Mutating a nanobody against RimM

The target is ribosome maturation factor RimM from a Dadabacteria bacterium: MALPESAKQSLVLYGKITKRHGLSGEVKMFAFGGHPETLSRVKKVYIEVPDRTEPGKFILSKVRTQKNTAILKLKGVDTPEAADGLRNLNVLVERDDLQPPGEDEYYWSDLIGLQVCTSRGETIGEVRDLIDSGGHDILVIKSSGRGREFLVPFVKRFVTAVDLDGSVITVEPVEGLLE

The starting nanobody, numbered sequentially along its chain, is: QVQLQESGGGLVQAGGSLRLSCAASGSIDFILIMGWYRQAPGKEREFVAGIRIDGITDYADSVKGRFTISRDNAKNTVYLQMNSLKPEDTAVYYCAVSDTPLWEIDLEDEERYNYWGQGTQVTVSS

Predicted structure:
């Protein structure tokens, strides 16, 4: 979880400034990954400046979001000319400033590809897809060799552990599953 | 804690059509598979059709092309549209569902279904 290397600065490419906006020095940014709303809770961003080896730190004073974009007001960037000077530059954020999912929430992309084992230690397959049933997600697990699939509802009664670092999901065996 | 209620059975002439419905009620978080079985007098119960929660279907060879299974996940209801009915389709038709994790998804495997309806009679006359 908290690692010595993560206590050092760890920057994640978040988006790219596409153009200036307005007359007061705002910039428009396209958010890679489609979640520009995260910036509404972040105090600073880093922008890769062409003639420097390290990104420049900028303080966010205002953020508005729309779809896959955000309009940013950066402290000290106060004219259209200054804003235009940031065009096409990459925007990075500290990894710790990104909002993780809630404690029992997982992105589908983080679950796809995980190995699935039973609480008895038996490997049954890999998560290949999820099905949205309206109230619960259902894991589609594919075993090697025979192309067979398992359907396991993603609820604590059946999924007892998710270990993203170890790339393993643990499921509770049901009667007849692996007997 | 799942209760199944079949409807839509009855008497029909050969060549005719019927549509069976089966509504699931009770403590339902999810229904992973739903299916139809039938049992004619003096015979063993046999698979007719099954459908997964994501819409993948399977059919017995004897009904393929004539019967269509479908489901409405919002209503927890499965349907069996039976066209071009033959006298040999005469049977009691049972609805079956499963709400437990399933390995080796085999819609034809009777042991994969843990709730069963009481059945509805379908009679096809010559």
């Amino acid at each position: 979880m908290a690692l010595p290397e993560s206590a050092k600065q760890s920057l994640v490419l978040y988006g790219k400034i596409t153009k200036r906006h307005g007359l007061s020095g705002e910039v428009k940014m396209f958010a890679f990954g489609g979640h520009p709303e995260t910036l509404s809770r972040v105090k600073k961003v880093y922008i890769e400046v062409p003639d420097r080896t390290e990104p420049g730190k900028f303080i966010l004073s205002k953020v508005r979001t729309q779809k896959n974009t955000a309009i940013l007001k950066l402290k000290g960037v106060d004219t259209p000319e200054a804003a235009d000077g940031l065009r096409n530059l990459n925007v990075l954020v500290e990894r710790d400033d990104l909002q993780p999912p809630g404690e029992d929430e997982y992105y589908w992309s983080d679950l796809i590809g995980l190995q699935v084992c039973t609480s008895r230690g038996e490997t049954i397959g890999e998560v290949r897809d999820l099905i949205d049933s309206g109230g619960h997600d259902i894991l589609v697990i594919k075993s090697s060799g025979r192309g067979r699939e398992f359907l396991v509802p993603f609820v604590k009664r059946f999924v007892t552990a998710v270990d993203l670092d170890g790339s393993v999901i643990t499921v509770e065996p049901v009667e007849g599953l692996l007997e | 804690q799942v209760q199944l209620q079949e409807s839509g059975g009855g008497l029909v002439q050969a060549g005719g059509s019927l549509r069976l419905s089966c509504a699931a009620s009770g403590s339902i978080d999810f229904i992973l598979i739903m299916g139809w079985y039938r049992q004619a007098p003096g015979k063993e119960r046999e698979f007719v059709a099954g459908i997964r929660i994501d819409g993948i279907t399977d059919y017995a060879d004897s009904v393929k092309g004539r019967f269509t299974i479908s489901r409405d996940n919002a209503k927890n209801t499965v349907y069996l549209q039976m066209n071009s009915l033959k006298p040999e389709d005469t049977a009691v038709y049972y609805c079956a569902v499963s709400d437990t994790p399933l390995w080796e998804i085999d819609l034809e495997d009777e042991e994969r279904y843990n709730y069963w309806g009481q059945g509805t009679q379908v009679t096809v006359s010559s």

Every structure and change in binding described here is a prediction, not a measurement.

Does predicted binding rise with tyrosine in place of Phe30 and tryptophan in place of Leu32? Both sit in the nanobody's CDR1 loop and touch the target's Pro153, with Phe30 also reaching Phe158, and Leu32 reaching Ile138 and Leu151. No, it falls sharply, and the variant cannot be placed reliably on the target. Tryptophan may crowd this hydrophobic patch, but the trial cannot separate the two mutations.

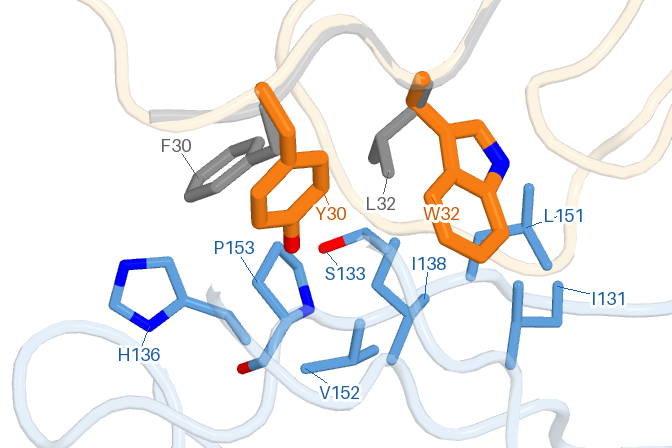
Tyr30 and Trp32 are overlaid on the earlier pose near the target's Ile138, Leu151 and Pro153, with old side chains gray, new ones orange and target residues blue. Here and below, any dashes link polar atoms that lie close in one sampled model; a bond that most other predictions lack is treated as absent in the text.

Would a variant with tryptophan in place of Phe30 and lysine in place of Arg52 be predicted to bind less well than the working design, still the starting nanobody? Phe30 lies against the target's Pro153 and Phe158, while Arg52, in CDR2, forms a salt bridge with its Glu149. No, about as well, and neither mutation is kept. Trp30 spreads onto the target's His136, Ile138 and Val155, and Lys52 preserves the bridge. However, the nanobody's Asp54 now lies near the like-charged Glu149, which may offset any gain.

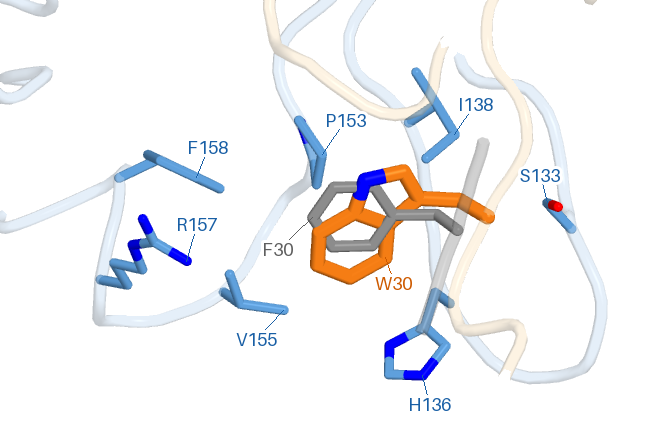
Trp30 is shown with the target's His136, Ile138, Pro153, Val155 and Phe158.

What does leucine in place of Trp103 do to the predicted strength of the complex? This CDR3 tryptophan rests on the target's Phe150 and Leu177 and hydrogen-bonds to the backbone of its Gly176. The mutation strengthens it and enters the working design. Leu103 only grazes the target, and the nanobody's Leu32 and Ile53 lose some packing, but its Leu102 gains contact with the target's Val152 and Leu177. The contacts do not clearly explain the gain, though the loop may settle better without the bulky ring.

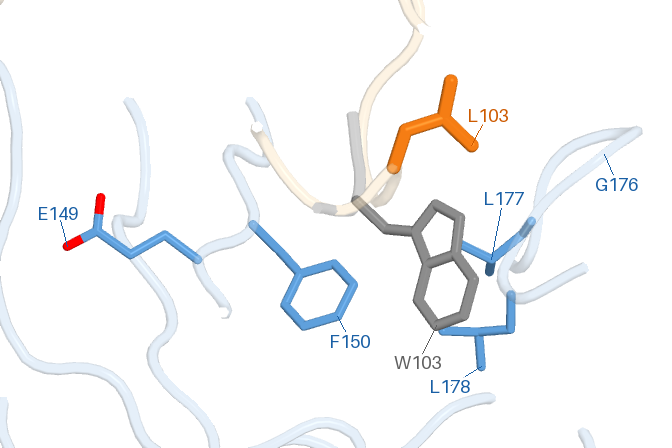
Leucine replaces Trp103 beside the target's Phe150, Gly176 and Leu177.

Is isoleucine in place of Leu32, which now touches only the target's Leu151, predicted to enhance affinity, reduce it or leave it alone? It reduces predicted affinity, so leucine stays. Ile32 adds contact with the target's Pro153, but the nanobody's Leu102 loses its backbone hydrogen bond to Leu151 and its packing on Val152 and Leu177. Branching closer to the backbone may shift how the nanobody sits.

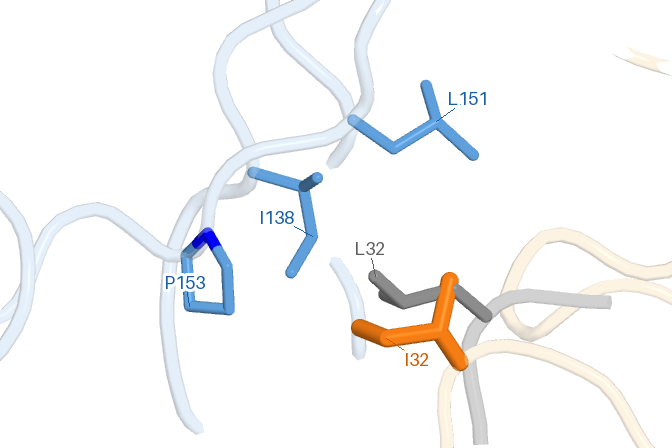
Isoleucine replaces Leu32 near the target's Ile138, Leu151 and Pro153.

What is the verdict on glycine in place of Pro101 and valine in place of Ile105, both in CDR3? Pro101 presses on the target's Pro153 and Phe158, while Ile105 touches its Leu151 and forms a backbone hydrogen bond with its Glu149. The verdict is favourable: predicted binding improves, and both are carried forward. Val105 keeps the same contacts, and Gly101 makes very little contact. The nanobody's Phe30 gains the target's Val155 and Phe158, and Leu32 regains Ile138, although Leu102 loses its backbone bond to Leu151. Removing the proline ring may let CDR1 move in, but either mutation could be responsible.

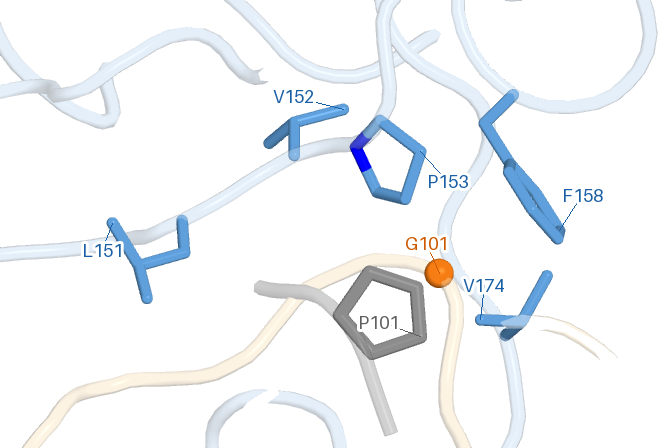
Glycine replaces Pro101 near the target's Val152, Pro153 and Phe158.

Do glutamate in place of Asp54 and aspartate in place of Gly101 give the target a stronger predicted partner? Asp54, in CDR2, leans on the target's Ile131, and Gly101 skims the surface around its Pro153 and Phe158. No, a far weaker one, with no dependable pose, and both are dropped. A charge at 101 plausibly suits that nonpolar surface poorly, though Glu54 may contribute.

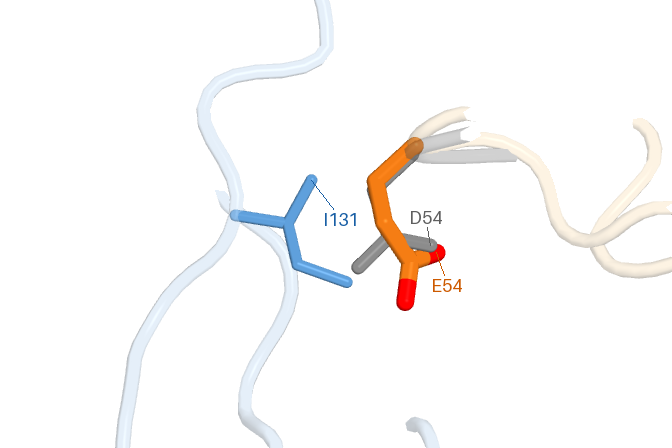
Glu54 is overlaid on the earlier pose beside the target's Ile131.

Does predicted binding rise with serine in place of Arg52, which pairs with the target's Glu149 and lies against its Leu151? No, it falls steeply, and arginine stays. Ser52 hardly reaches either residue, and the nanobody's Asp54 ends up near Glu149 with no positive charge at 52 to balance them. Since lysine was tolerated in an earlier pair, a long, positive side chain is probably what matters.

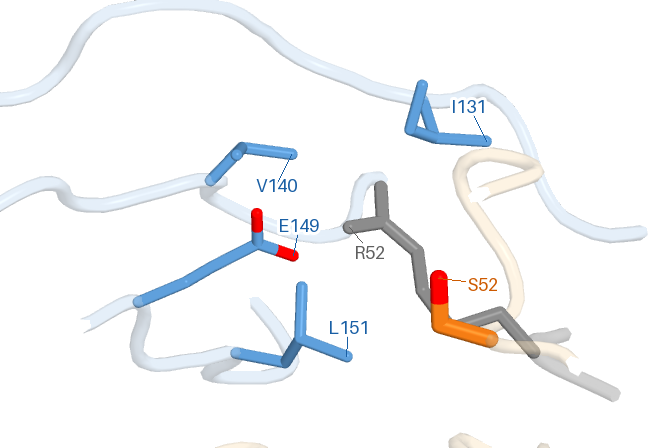
Serine replaces Arg52 near the target's Glu149 and Leu151.

Would proline in place of Leu32, with isoleucine in place of Glu104, be predicted to bind less well than the working design? Leu32 now contacts the target's Ile138, Leu151 and Pro153, while Glu104, in CDR3, touches its Phe150 and forms a salt bridge with its Arg148. Yes, far less well, and the pair is discarded. No trustworthy pose emerges. Isoleucine cannot make the bridge and proline may distort CDR1, so either could account for the loss.

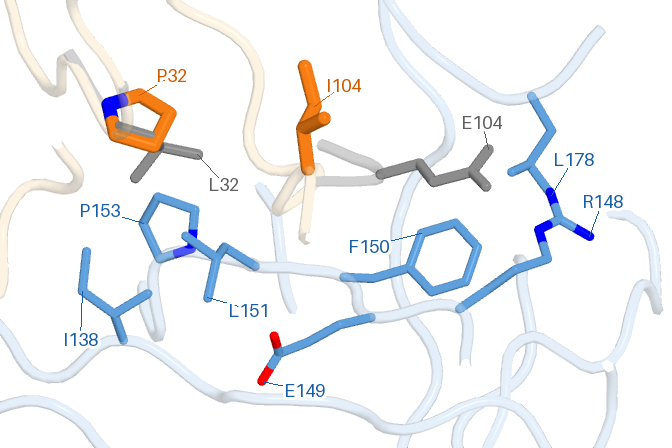
Pro32 and Ile104 are overlaid on the earlier pose with the target's Ile138, Arg148, Phe150 and Leu151.

What do tyrosine in place of Gly101 and proline in place of Arg112 do to the predicted strength of the complex? Gly101 only brushes the target, and Arg112, later in CDR3, has no lasting contact with it. They weaken it greatly and are not kept. Tyr101 lies against the target's Val152, Pro153, Phe158 and Val174 and hydrogen-bonds to the backbone of its Glu172, while Pro112 stays clear. These added contacts do not explain the loss, but either mutation could strain the loop.

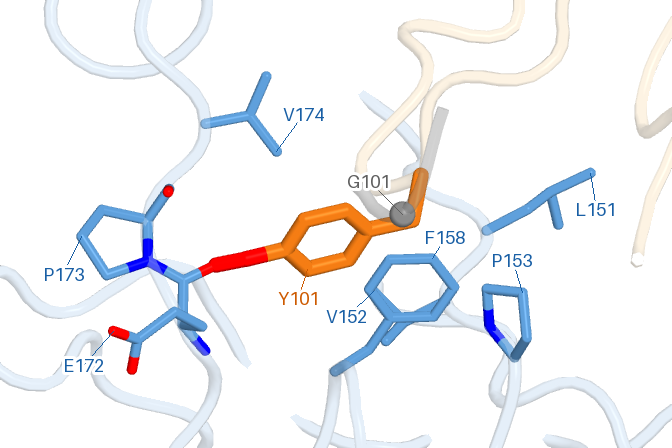
Tyrosine replaces Gly101 among the target's Val152, Phe158, Glu172 and Val174.

How would you categorise the predicted effect on affinity of leucine in place of Arg52 and tyrosine in place of Leu103? Arg52 bridges to the target's Glu149, and Leu103 now forms a backbone hydrogen bond with its Leu151. The pair is strongly affinity-reducing in the prediction, has no reliable pose and is set aside. Losing the charge at 52 may be enough, as the serine trial suggests, so little can be said about Tyr103.

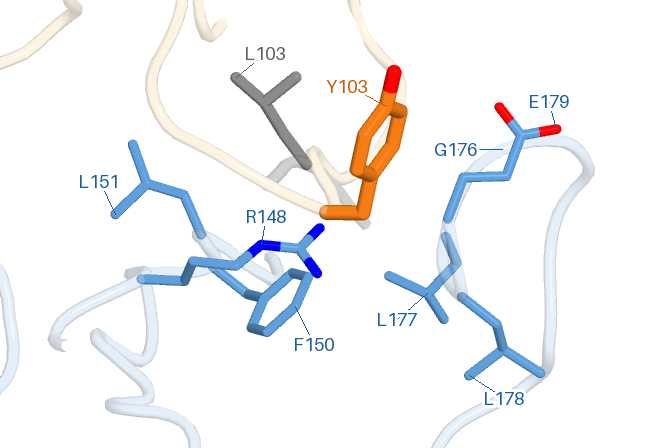
Tyrosine replaces Leu103 near the target's Phe150, Leu151 and Leu177.

What is the verdict on asparagine in place of Arg112, which makes no consistent contact with the target? It is unfavourable, with weaker predicted binding, so arginine remains. Asn112 just grazes the target's Leu177, while the nanobody's Phe30 loses contact with His136 and Val155. The effect looks indirect, perhaps through the shape of CDR3, and suggests that Pro112 could have contributed to the earlier loss.

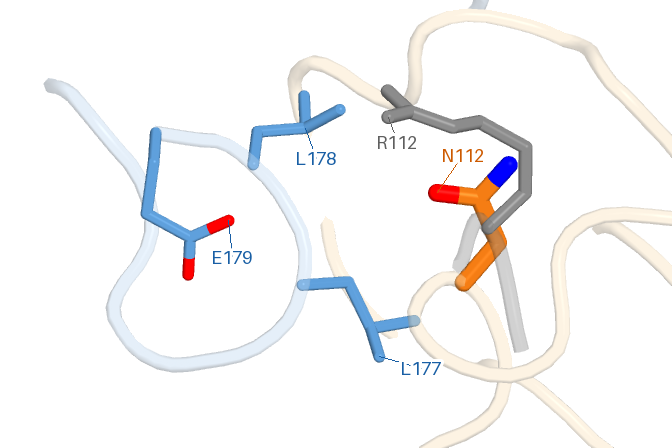
Asparagine replaces Arg112 near the target's Leu177, Leu178 and Glu179.

Do tyrosine in place of Asp54 and isoleucine in place of Leu103 make a stronger predicted partner than the working design? Asp54 touches the target's Ile131, and the backbone of Leu103 pairs with its Leu151. No, a much weaker one, which cannot be positioned with confidence and is dropped. Tyrosine adds considerable bulk and isoleucine branches beside a bonded backbone, but the cause remains unresolved.

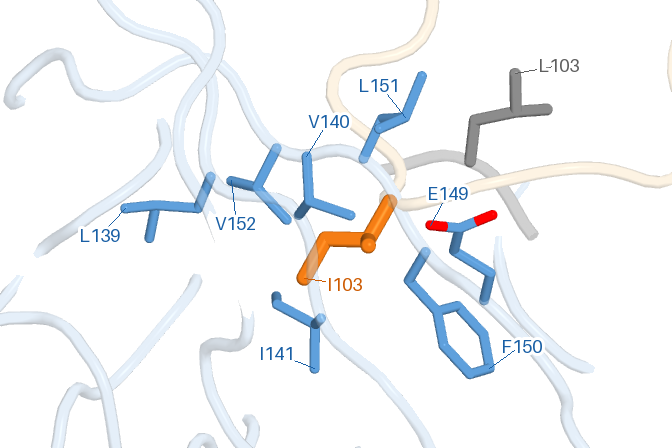
Ile103 is overlaid on the earlier pose by the target's Glu149, Phe150 and Leu151.

Does predicted binding rise with glutamine in place of Gly101 and proline in place of Val105? Gly101 scarcely meets the target, while Val105 touches its Leu151 and shares a backbone hydrogen bond with its Glu149. No, it drops a long way, and neither is retained. Gln101 reaches the target's Val152, Phe158, Val174 and Glu172 backbone, but the nanobody's Phe30 loses His136 and Val155. Pro105, lacking an amide hydrogen, no longer bonds to Glu149. That lost bond or crowding at 101 could be the cause.

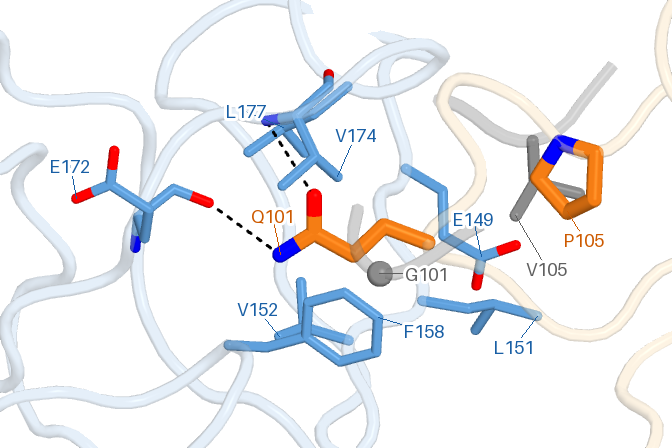
Gln101 and Pro105 are shown with the target's Glu149, Leu151, Phe158 and Glu172.

Would asparagine in place of Asp54, with arginine in place of Leu103, be predicted to bind less well? The old residues meet the target's Ile131 and the backbone of its Leu151, respectively. Yes, much less well, with no credible pose, and the working design stands. Arg103 might be repelled by the target's nearby Arg148. However, every variant altered at 54 has also lost its pose, so neither position can be singled out.

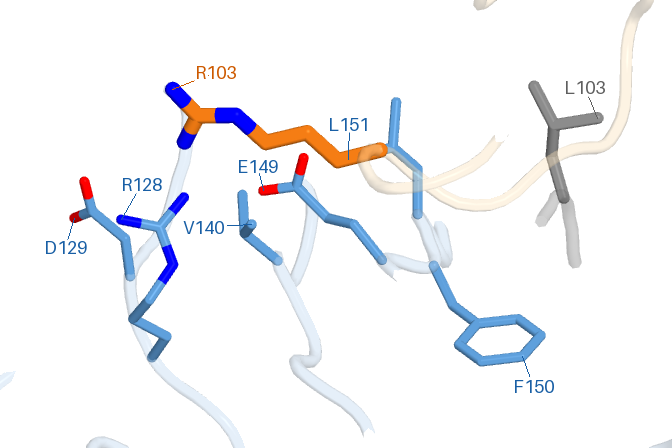
Arg103 is overlaid on the earlier pose near the target's Glu149, Phe150 and Leu151.

What do tryptophan in place of Leu102 and proline in place of Glu110, both in CDR3, do to the predicted strength of the complex? Leu102 rests on the target's Phe150, Val152 and Leu177, while Glu110 has no stable contact. They strengthen it, and both are kept. Trp102 nestles among the target's Ile124, Phe150, Val152, Phe158, Val171, Pro173, Val174 and Leu178, and hydrogen-bonds to the backbone of its Glu172. The indole suits a hydrophobic pocket with a backbone acceptor at its edge and probably supplies the gain. Pro110 stays off the target but could help by stiffening the loop.

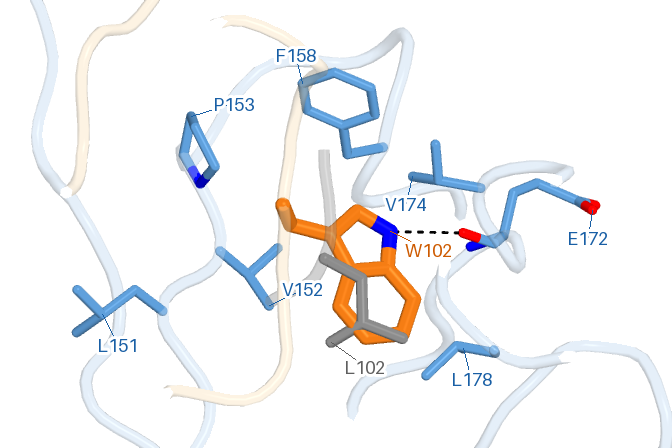
Tryptophan replaces Leu102 among the target's Val152, Phe158, Glu172, Val174 and Leu178.

This variant, carrying Gly101, Trp102, Leu103, Val105 and Pro110, is the best overall. It is predicted to bind far better than the starting nanobody, with moderate confidence in its interface: QVQLQESGGGLVQAGGSLRLSCAASGSIDFILIMGWYRQAPGKEREFVAGIRIDGITDYADSVKGRFTISRDNAKNTVYLQMNSLKPEDTAVYYCAVSDTGWLEVDLEDPERYNYWGQGTQVTVSS

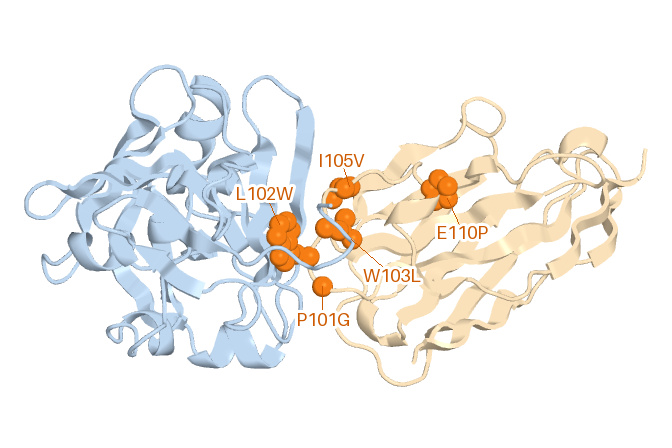
The final complex has the target in pale blue, the nanobody in pale orange and the side chains changed from the start as orange spheres.

The predictions favor a CDR3 that runs along the target's strand from Arg148 to Pro153, with backbone hydrogen bonds from nanobody positions 103 and 105 to the target's Leu151 and Glu149. They favor tryptophan at 102 to fill the hydrophobic pocket, flanked by glycine at 101 and leucine at 103. In CDR1, an aromatic residue at 30 and leucine at 32 cover the patch around the target's Pro153.

Complementary charges complete the modelled interface. A long, positive side chain at nanobody position 52 meets the target's Glu149, while the nanobody's Glu104 meets Arg148 and its Asp29, never varied, meets Arg157.

The clearest things to avoid, each tested alone, are serine at 52, isoleucine at 32 and asparagine at 112. Large or charged residues at 101, proline at 32 or 105, loss of Glu104 and replacement of Asp54 also fare badly in the predictions, though only in paired mutations that leave the cause uncertain.